Interviewer: The surface our nanobody covers is a helix and nearby strands and loops on a DUF4258 domain-containing protein from Pseudomonadota.

The target: MKLGIVSSHARMSMKRRGIPPLALETLFAYGRIEHAPHGSRVVYFSRVGKAALSKLHPPKQIDRWADMYAVLDPQNEVITVGYRTNRIRRH

The starting nanobody, numbered sequentially: EVQLVESGGGVVQPGGSLRLSCVASRITSSLALMAWYRQTPGNQRDWLATINLAGNTNYADSVKGRFTVSRDNAKNTVYLQMNSLRPEDTALYYCRDSFGNYWGQGTLVTVSS

Co-folded model of the target and the binder:
């Protein structure tokens, strides 16, 4: 699968962290998208999204991806992909 | 390779409504994050709205409350319902498969009295 709008920095981070394209695609398909300052957006799996995801994928795969997040710039391009350390946001 | 075709553009009076459609074919991706953009002459394309596969939506401030994005996954179609149209909404409207980075050809919307 092609990673169309992922920046060089984000691609390097994905490779370094072992995040496959399918994981990022799954995050965008089912993740919650929230506005952030300066026109950016953050994409992440919410508690509801994690529950929905578990019905579609093996539990081990879900555990691996559950804390993944992405940041989109104002032009809808991925500039950051990473894992939330512990709890970036309260649930 | 995803092929996207927009339709539904036309000429409408201020205050009017239009519904745009974007039909996807030759689908080699999940269409995980679909988006609408518009472009006026001499300017870059402006992002308007996104909708993901789960149905979560997000809008630019300029169209929030007036435009609604939706999708019919069985038909591989994304819609943009445009209400309360203004002359400044006149533009070429594009559908995009954001993750796969495929664009449609655009459909023209003209809002004039």
């Amino acid at each position: 699968m092609k990673l169309g709008i992922v920046s060089s920095h984000a691609r390097m981070s994905m490779k370094r962290r072992g995040i496959p394209p399918l994981a990022l695609e799954t995050l965008f398909a089912y993740g919650r998208i929230e506005h952030a300052p300066h026109g950016s957006r953050v994409v992440y799996f919410s508690r509801v999204g994690k529950a929905a995801l578990s019905k579609l994928h093996p539990p081990k795969q879900i555990d691996r991806w559950a804390d993944m997040y992405a940041v989109l710039d104002p032009q809808n391009e991925v500039i950051t992909v990473g894992y939330r350390t512990n709890r970036i946001r309260r649930h | 390779e995803v092929q996207l075709v927009e339709s539904g553009g036309g000429v409408v009076q201020p205050g009017g409504s239009l519904r745009l459609s974007c039909v996807a074919s030759r689908i080699t991706s999940s269409l995980a994050l679909m988006a609408w953009y518009r472009q006026t002459p001499g300017n870059q394309r402006d992002w308007l709205a996104t909708i993901n596969l789960a149905g979560n939506t997000n809008y630019a401030d300029s169209v929030k409350g007036r435009f609604t994005v939706s999708r019919d996954n069985a038909k591989n179609t994304v819609y943009l319902q445009m209400n309360s149209l203004r002359p400044e909404d006149t533009a070429l409207y594009y559908c995009r498969d954001s993750f796969g980075n495929y664009w449609g050809q655009g459909t023209l919307v003209t809002v004039s009295s």

How do they meet?

Designer: The binder's CDR1 lies against target Glu25, Phe28 and Ala29. CDR2 hydrogen-bonds to the backbone from Phe28 to Gly31, while CDR3 reaches the helix and the target's N-terminus. All structures and binding outcomes here are predictions from modeled interfaces, not measurements.

Interviewer: Each design mutates the incumbent, our best binder so far. What about serine in place of Ala32, in CDR1?

Designer: Computed binding holds steady. Serine keeps alanine's contact with target Ala29 and adds a hydrogen bond to Glu25, without evident benefit. Alanine stays.

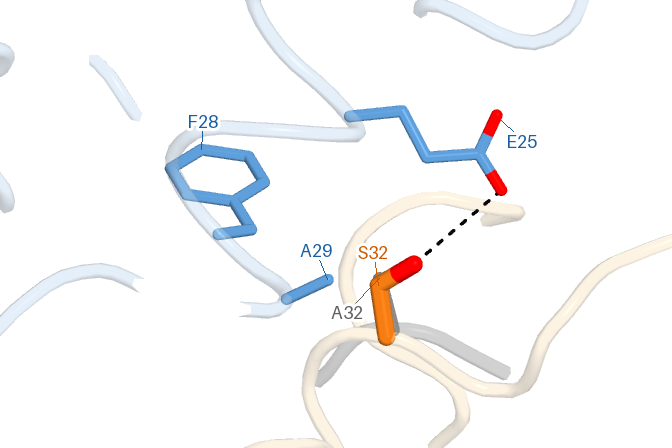
Serine in place of Ala32 near target Glu25 and Ala29, with the old side chain gray, the new orange and target residues blue. Only one of the repeated predictions is pictured each time, with dashes for its possible hydrogen bonds; the text counts only contacts that most of the models share.

Interviewer: Lysine in place of Thr50, in CDR2?

Designer: The calculation strongly disfavors it. Threonine only grazes target Arg41 and Asn76, and lysine yields no reliable pose. A long, positive side chain may be unwelcome beside that arginine.

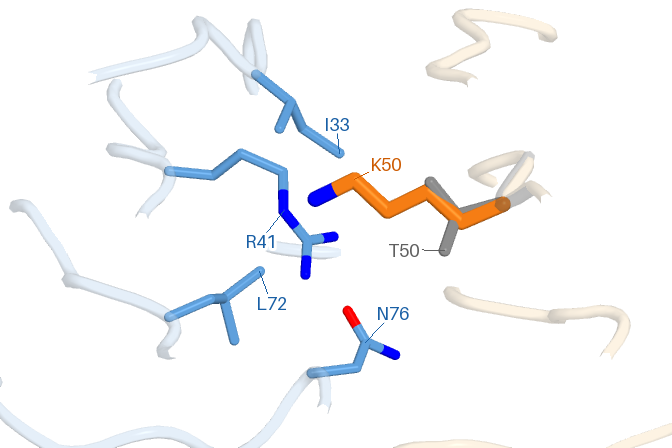
Lysine in place of Thr50, overlaid on the incumbent's pose near target Arg41 and Asn76.

Interviewer: Leucine in place of Phe99, in CDR3?

Designer: The prediction hardly moves. Phenylalanine packs against target Met1, Leu3, Leu24, Glu25 and Phe28. Leucine keeps the last two and the backbone hydrogen bond to Gly4, and picks up Ile5, so a ring seems dispensable. The incumbent stands.

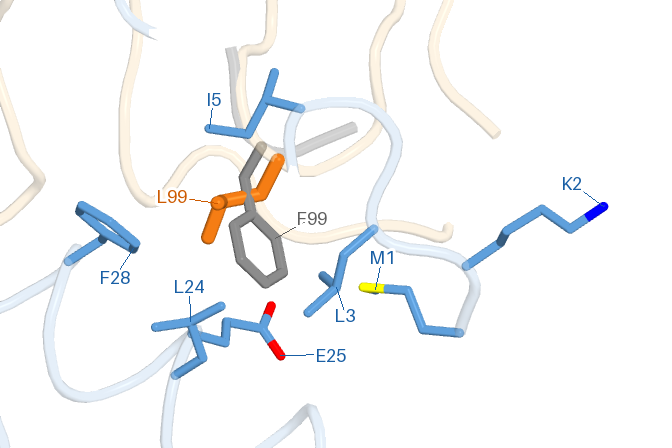
Leucine in place of Phe99 among target Leu3, Ile5, Glu25 and Phe28.

Interviewer: And next door, tyrosine in place of Ser98?

Designer: Computed binding goes down sharply. Serine rests against target Ile5, whereas the tyrosine design cannot be placed with confidence. Perhaps the ring is too large for that space.

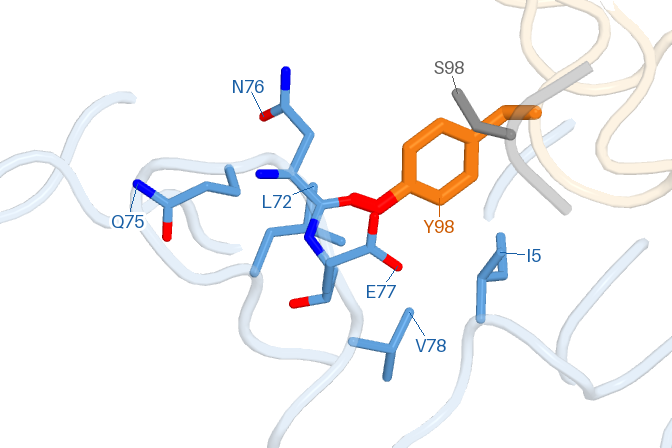
Tyrosine in place of Ser98 near target Ile5 and Asn76.

Interviewer: Arginine in place of Phe99?

Designer: That is heavily disfavored by the calculation, and no dependable pose emerges. Despite target Glu25 nearby, phenylalanine's surroundings are largely hydrophobic, and burying a charge there is probably costly.

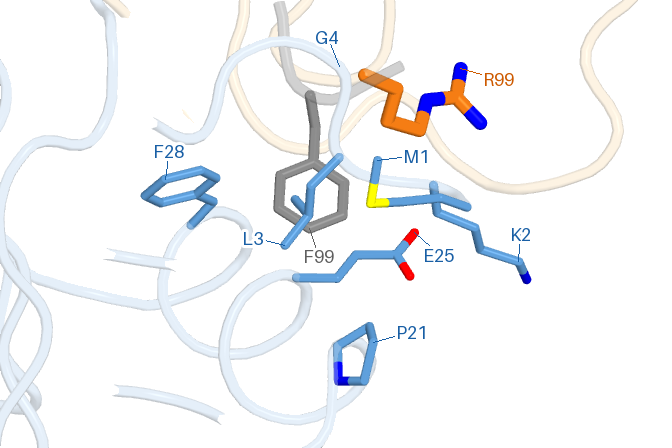
Arginine in place of Phe99 near target Leu3, Glu25 and Phe28.

Interviewer: How about tyrosine in place of both Arg96 and Phe99?

Designer: Computed binding stays level. Tyr96 packs against target Ile5, which arginine only brushed. Tyr99 retains Leu3, Glu25 and Phe28, and hydrogen-bonds to the backbone of Pro21 instead of Gly4. The pair is tolerated but not adopted.

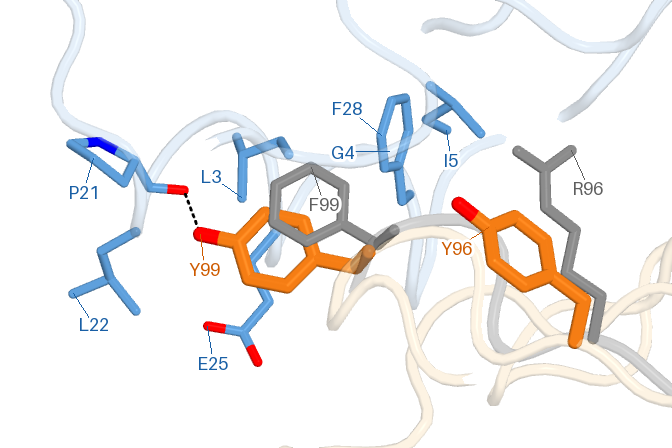
Tyrosine in place of Arg96 and Phe99, with target Ile5, Pro21 and Phe28.

Interviewer: Threonine in place of Ser98, with histidine in place of Phe99?

Designer: The calculation disfavors the pair, and the pose becomes uncertain. Histidine may be too polar for phenylalanine's patch around target Leu24 and Phe28, but its effect cannot be separated from threonine's.

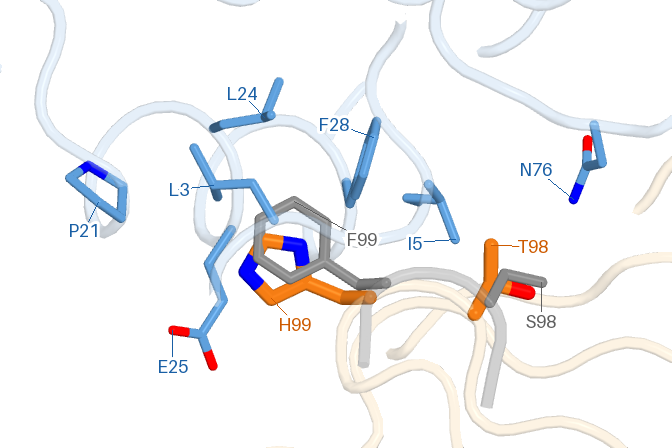
Threonine in place of Ser98 and histidine in place of Phe99, near target Ile5, Leu24 and Phe28.

Interviewer: Back in CDR2, threonine in place of Asn52?

Designer: Down goes computed binding. Asparagine hydrogen-bonds to the target backbone at Phe28, Ala29 and Gly31. Threonine gives no trustworthy pose; its shorter, branched side chain probably cannot reproduce that network.

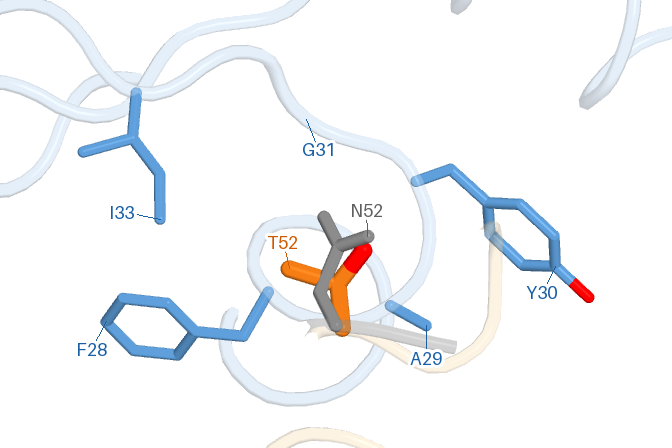
Threonine in place of Asn52 beside target Phe28, Ala29 and Gly31.

Interviewer: Glutamine in place of Ser30, in CDR1?

Designer: This design is favored by the calculation and becomes the incumbent. Serine's hydrogen bond to target Glu25 gives way to packing by the longer side chain. Elsewhere, binder Trp47 meets target Gln75, and binder Arg96 forms a salt bridge with Glu77. That bridge also accompanied Leu99 without a gain, so it is unlikely to be the whole explanation.

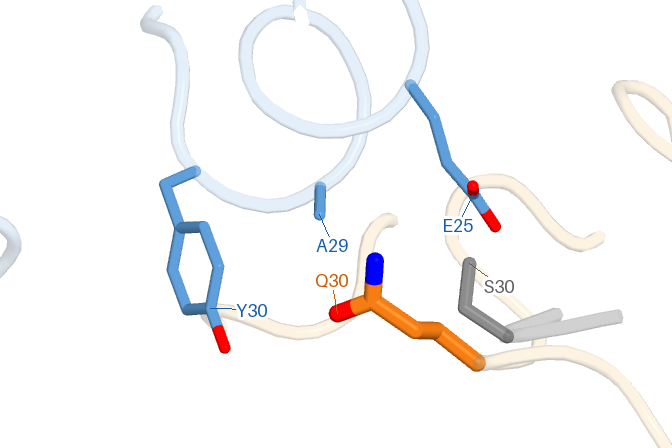
Glutamine in place of Ser30 near target Glu25.

Interviewer: Isoleucine in place of Asn52, plus glycine in place of Ala54?

Designer: Computed binding goes down steeply, with no credible pose. Isoleucine cannot make asparagine's side-chain hydrogen bonds, and glycine removes the methyl that touched target Tyr30. Either or both could be responsible.

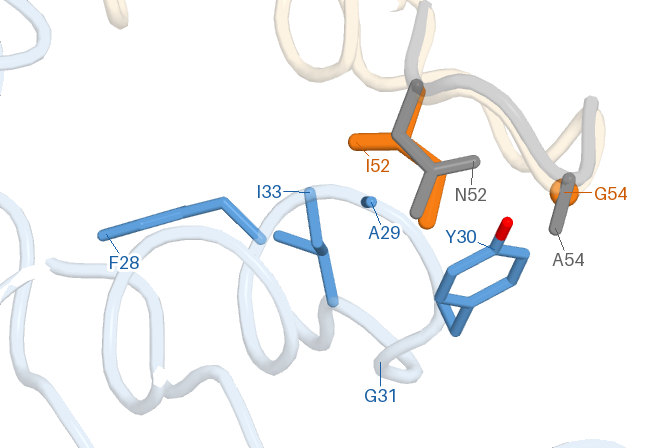
Isoleucine in place of Asn52 and glycine in place of Ala54, overlaid on the incumbent's pose near target Ala29, Tyr30 and Gly31.

Interviewer: Leucine in place of Ala54, and aspartate in place of Asn56?

Designer: Computed binding goes up, and both mutations carry forward. Leu54 gives up alanine's backbone bond to target Ala29 but reaches past Tyr30 to target Ala52. Asp56 shifts a hydrogen bond from the backbone of Gly31 to that of Ile33 and lies against target Arg32, although binder Gln30 loses its packing on Glu25. Wider hydrophobic contact and complementary charge could both help; neither mutation is tested alone.

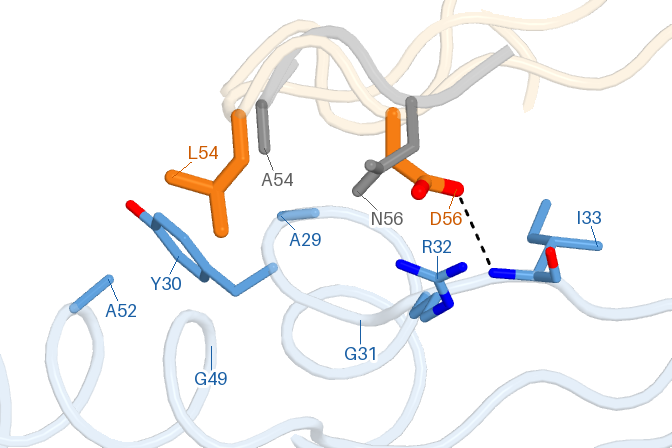
Leucine in place of Ala54 and aspartate in place of Asn56, with target Tyr30, Arg32, Ile33 and Ala52.

Interviewer: Tryptophan in place of Phe99?

Designer: The calculation disfavors it. The larger ring adds target Leu3, Pro21 and a hydrogen bond to Glu25, and binder Asp56 gains a salt bridge with Arg32. However, positions 98 and 99 both lose target Ile5, and binder Ala32 loses Glu25. The contacts do not clearly explain the drop.

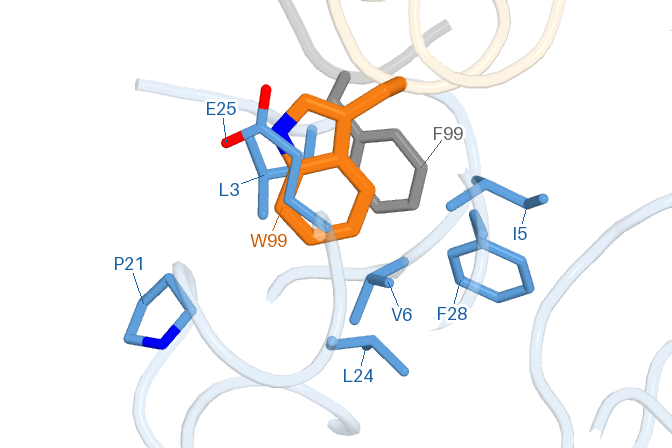
Tryptophan in place of Phe99 among target Leu3, Ile5, Pro21 and Glu25.

Interviewer: Aspartate in place of Asn52?

Designer: Computed binding goes far down, and the pose is unresolved. Aspartate has asparagine's shape but lacks its amide hydrogen-bond donor, so it probably leaves a negative charge facing the target's backbone carbonyls.

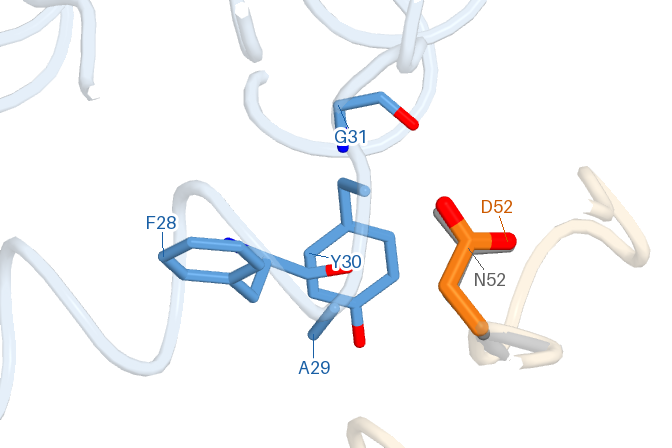
Aspartate in place of Asn52, overlaid on the incumbent's pose beside target Phe28, Ala29 and Gly31.

Interviewer: Aspartate in place of Ala32, with phenylalanine in place of Leu54?

Designer: Together they are strongly disfavored by the calculation, with no convincing pose. Alanine sat against target Glu25, which could repel aspartate, and phenylalanine might crowd leucine's spot by target Tyr30 and Ala52. The blame cannot be divided.

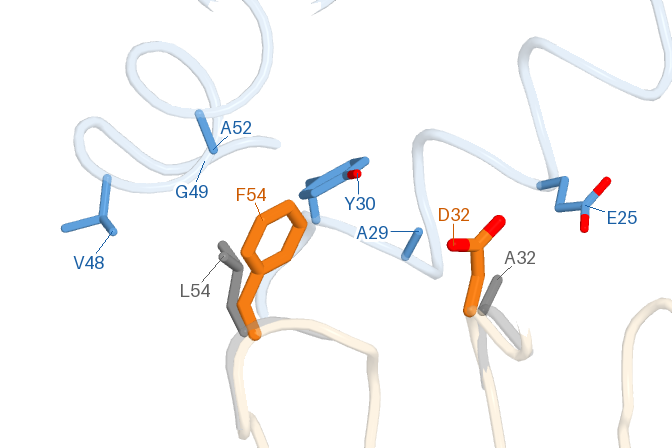
Aspartate in place of Ala32 and phenylalanine in place of Leu54, overlaid on the incumbent's pose near target Glu25, Tyr30 and Ala52.

Interviewer: Isoleucine in place of Ser98?

Designer: The calculation favors it, making it the new incumbent. Serine packed against target Ile5 and shared a backbone hydrogen bond with it; isoleucine contacts Phe28 and Asn76 instead. Binder Ala32 also reaches Phe28 and Gln30 regains Glu25, while Asn52 and Asp56 each shed a hydrogen bond. A medium-sized hydrophobe seems to fill space that tyrosine may overfill.

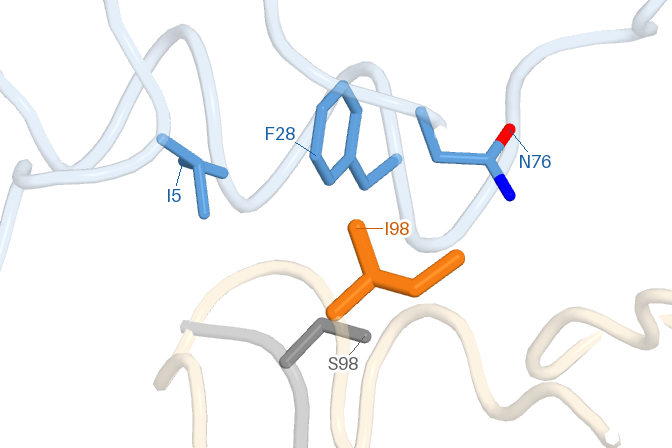
Isoleucine in place of Ser98 with target Ile5, Phe28 and Asn76.

Interviewer: With Ile98 present, what about tryptophan in place of Phe99?

Designer: This time computed binding is essentially unchanged. Tryptophan keeps phenylalanine's partners, adding target Met1 and a hydrogen bond to Glu25. Its cost apparently depends on its neighbor, but phenylalanine stays.

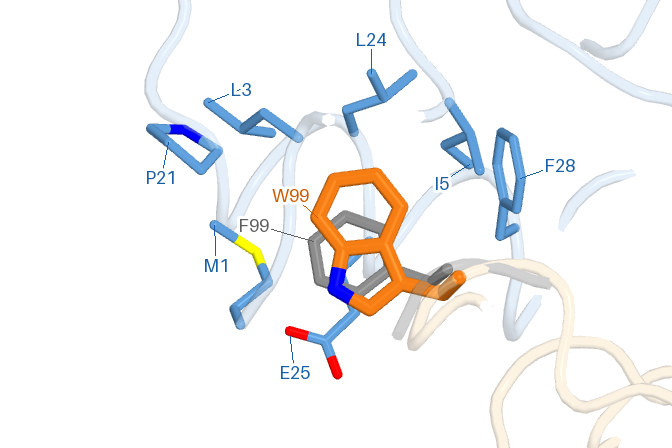
Tryptophan in place of Phe99 near target Met1, Glu25 and Phe28.

Interviewer: Isoleucine in place of Leu54?

Designer: The calculation has no real preference. Isoleucine keeps target Tyr30 but misses Ala52. Binder Leu53 loses Tyr30, while Asp56 regains target Arg32 and Ile33, perhaps compensating. Leucine remains.

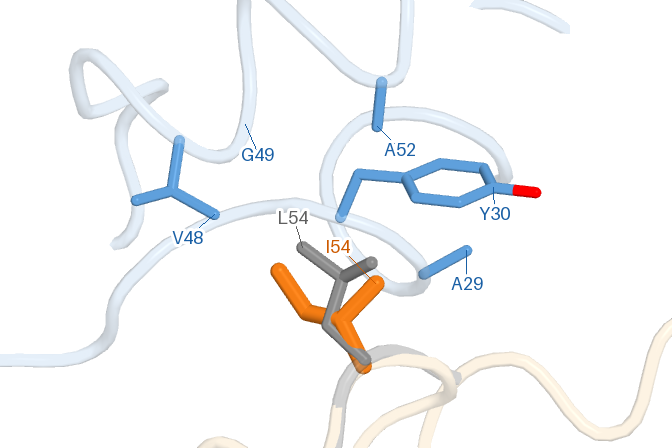
Isoleucine in place of Leu54 near target Tyr30 and Ala52.

Interviewer: Which design comes out best overall?

Designer: The one carrying Gln30, Leu54, Asp56 and Ile98. Its computed binding is far above the starting design's, and its interface is confidently predicted.

Its sequence: EVQLVESGGGVVQPGGSLRLSCVASRITSQLALMAWYRQTPGNQRDWLATINLLGDTNYADSVKGRFTVSRDNAKNTVYLQMNSLRPEDTALYYCRDIFGNYWGQGTLVTVSS

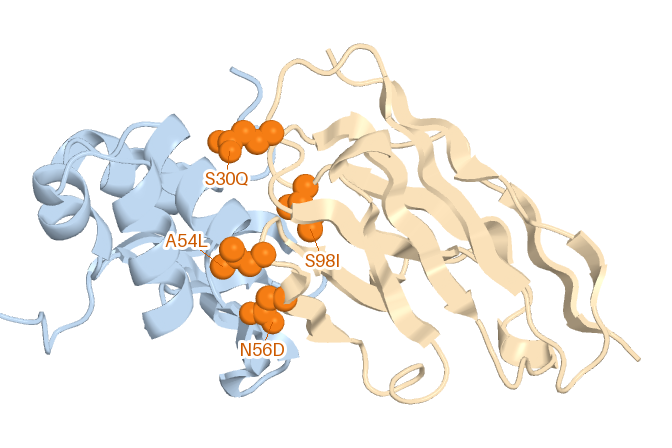
The whole final complex, target pale blue and binder pale orange, with side chains that differ from the start as orange spheres.

Interviewer: So what does this target want?

Designer: The predictions favor hydrophobic cover for target Phe28, supplied by binder Ala32, Leu33, Ile98 and Phe99. Position 98 suits isoleucine, while 99 accepts leucine or phenylalanine. They also favor glutamine at 30 against target Glu25, Asn52 bonding to the target backbone, and an aliphatic side chain at 54 on target Tyr30, with Asp56 supported only as part of a pair. Binder Tyr37, Trp47, Asn58 and Arg96 extend the interface to target His35, Arg41 and Gln75 through Glu77.

They argue against replacing Asn52, and against lysine at 50, tyrosine at 98 and arginine at 99. Added hydrogen bonds alone do not reliably raise computed binding.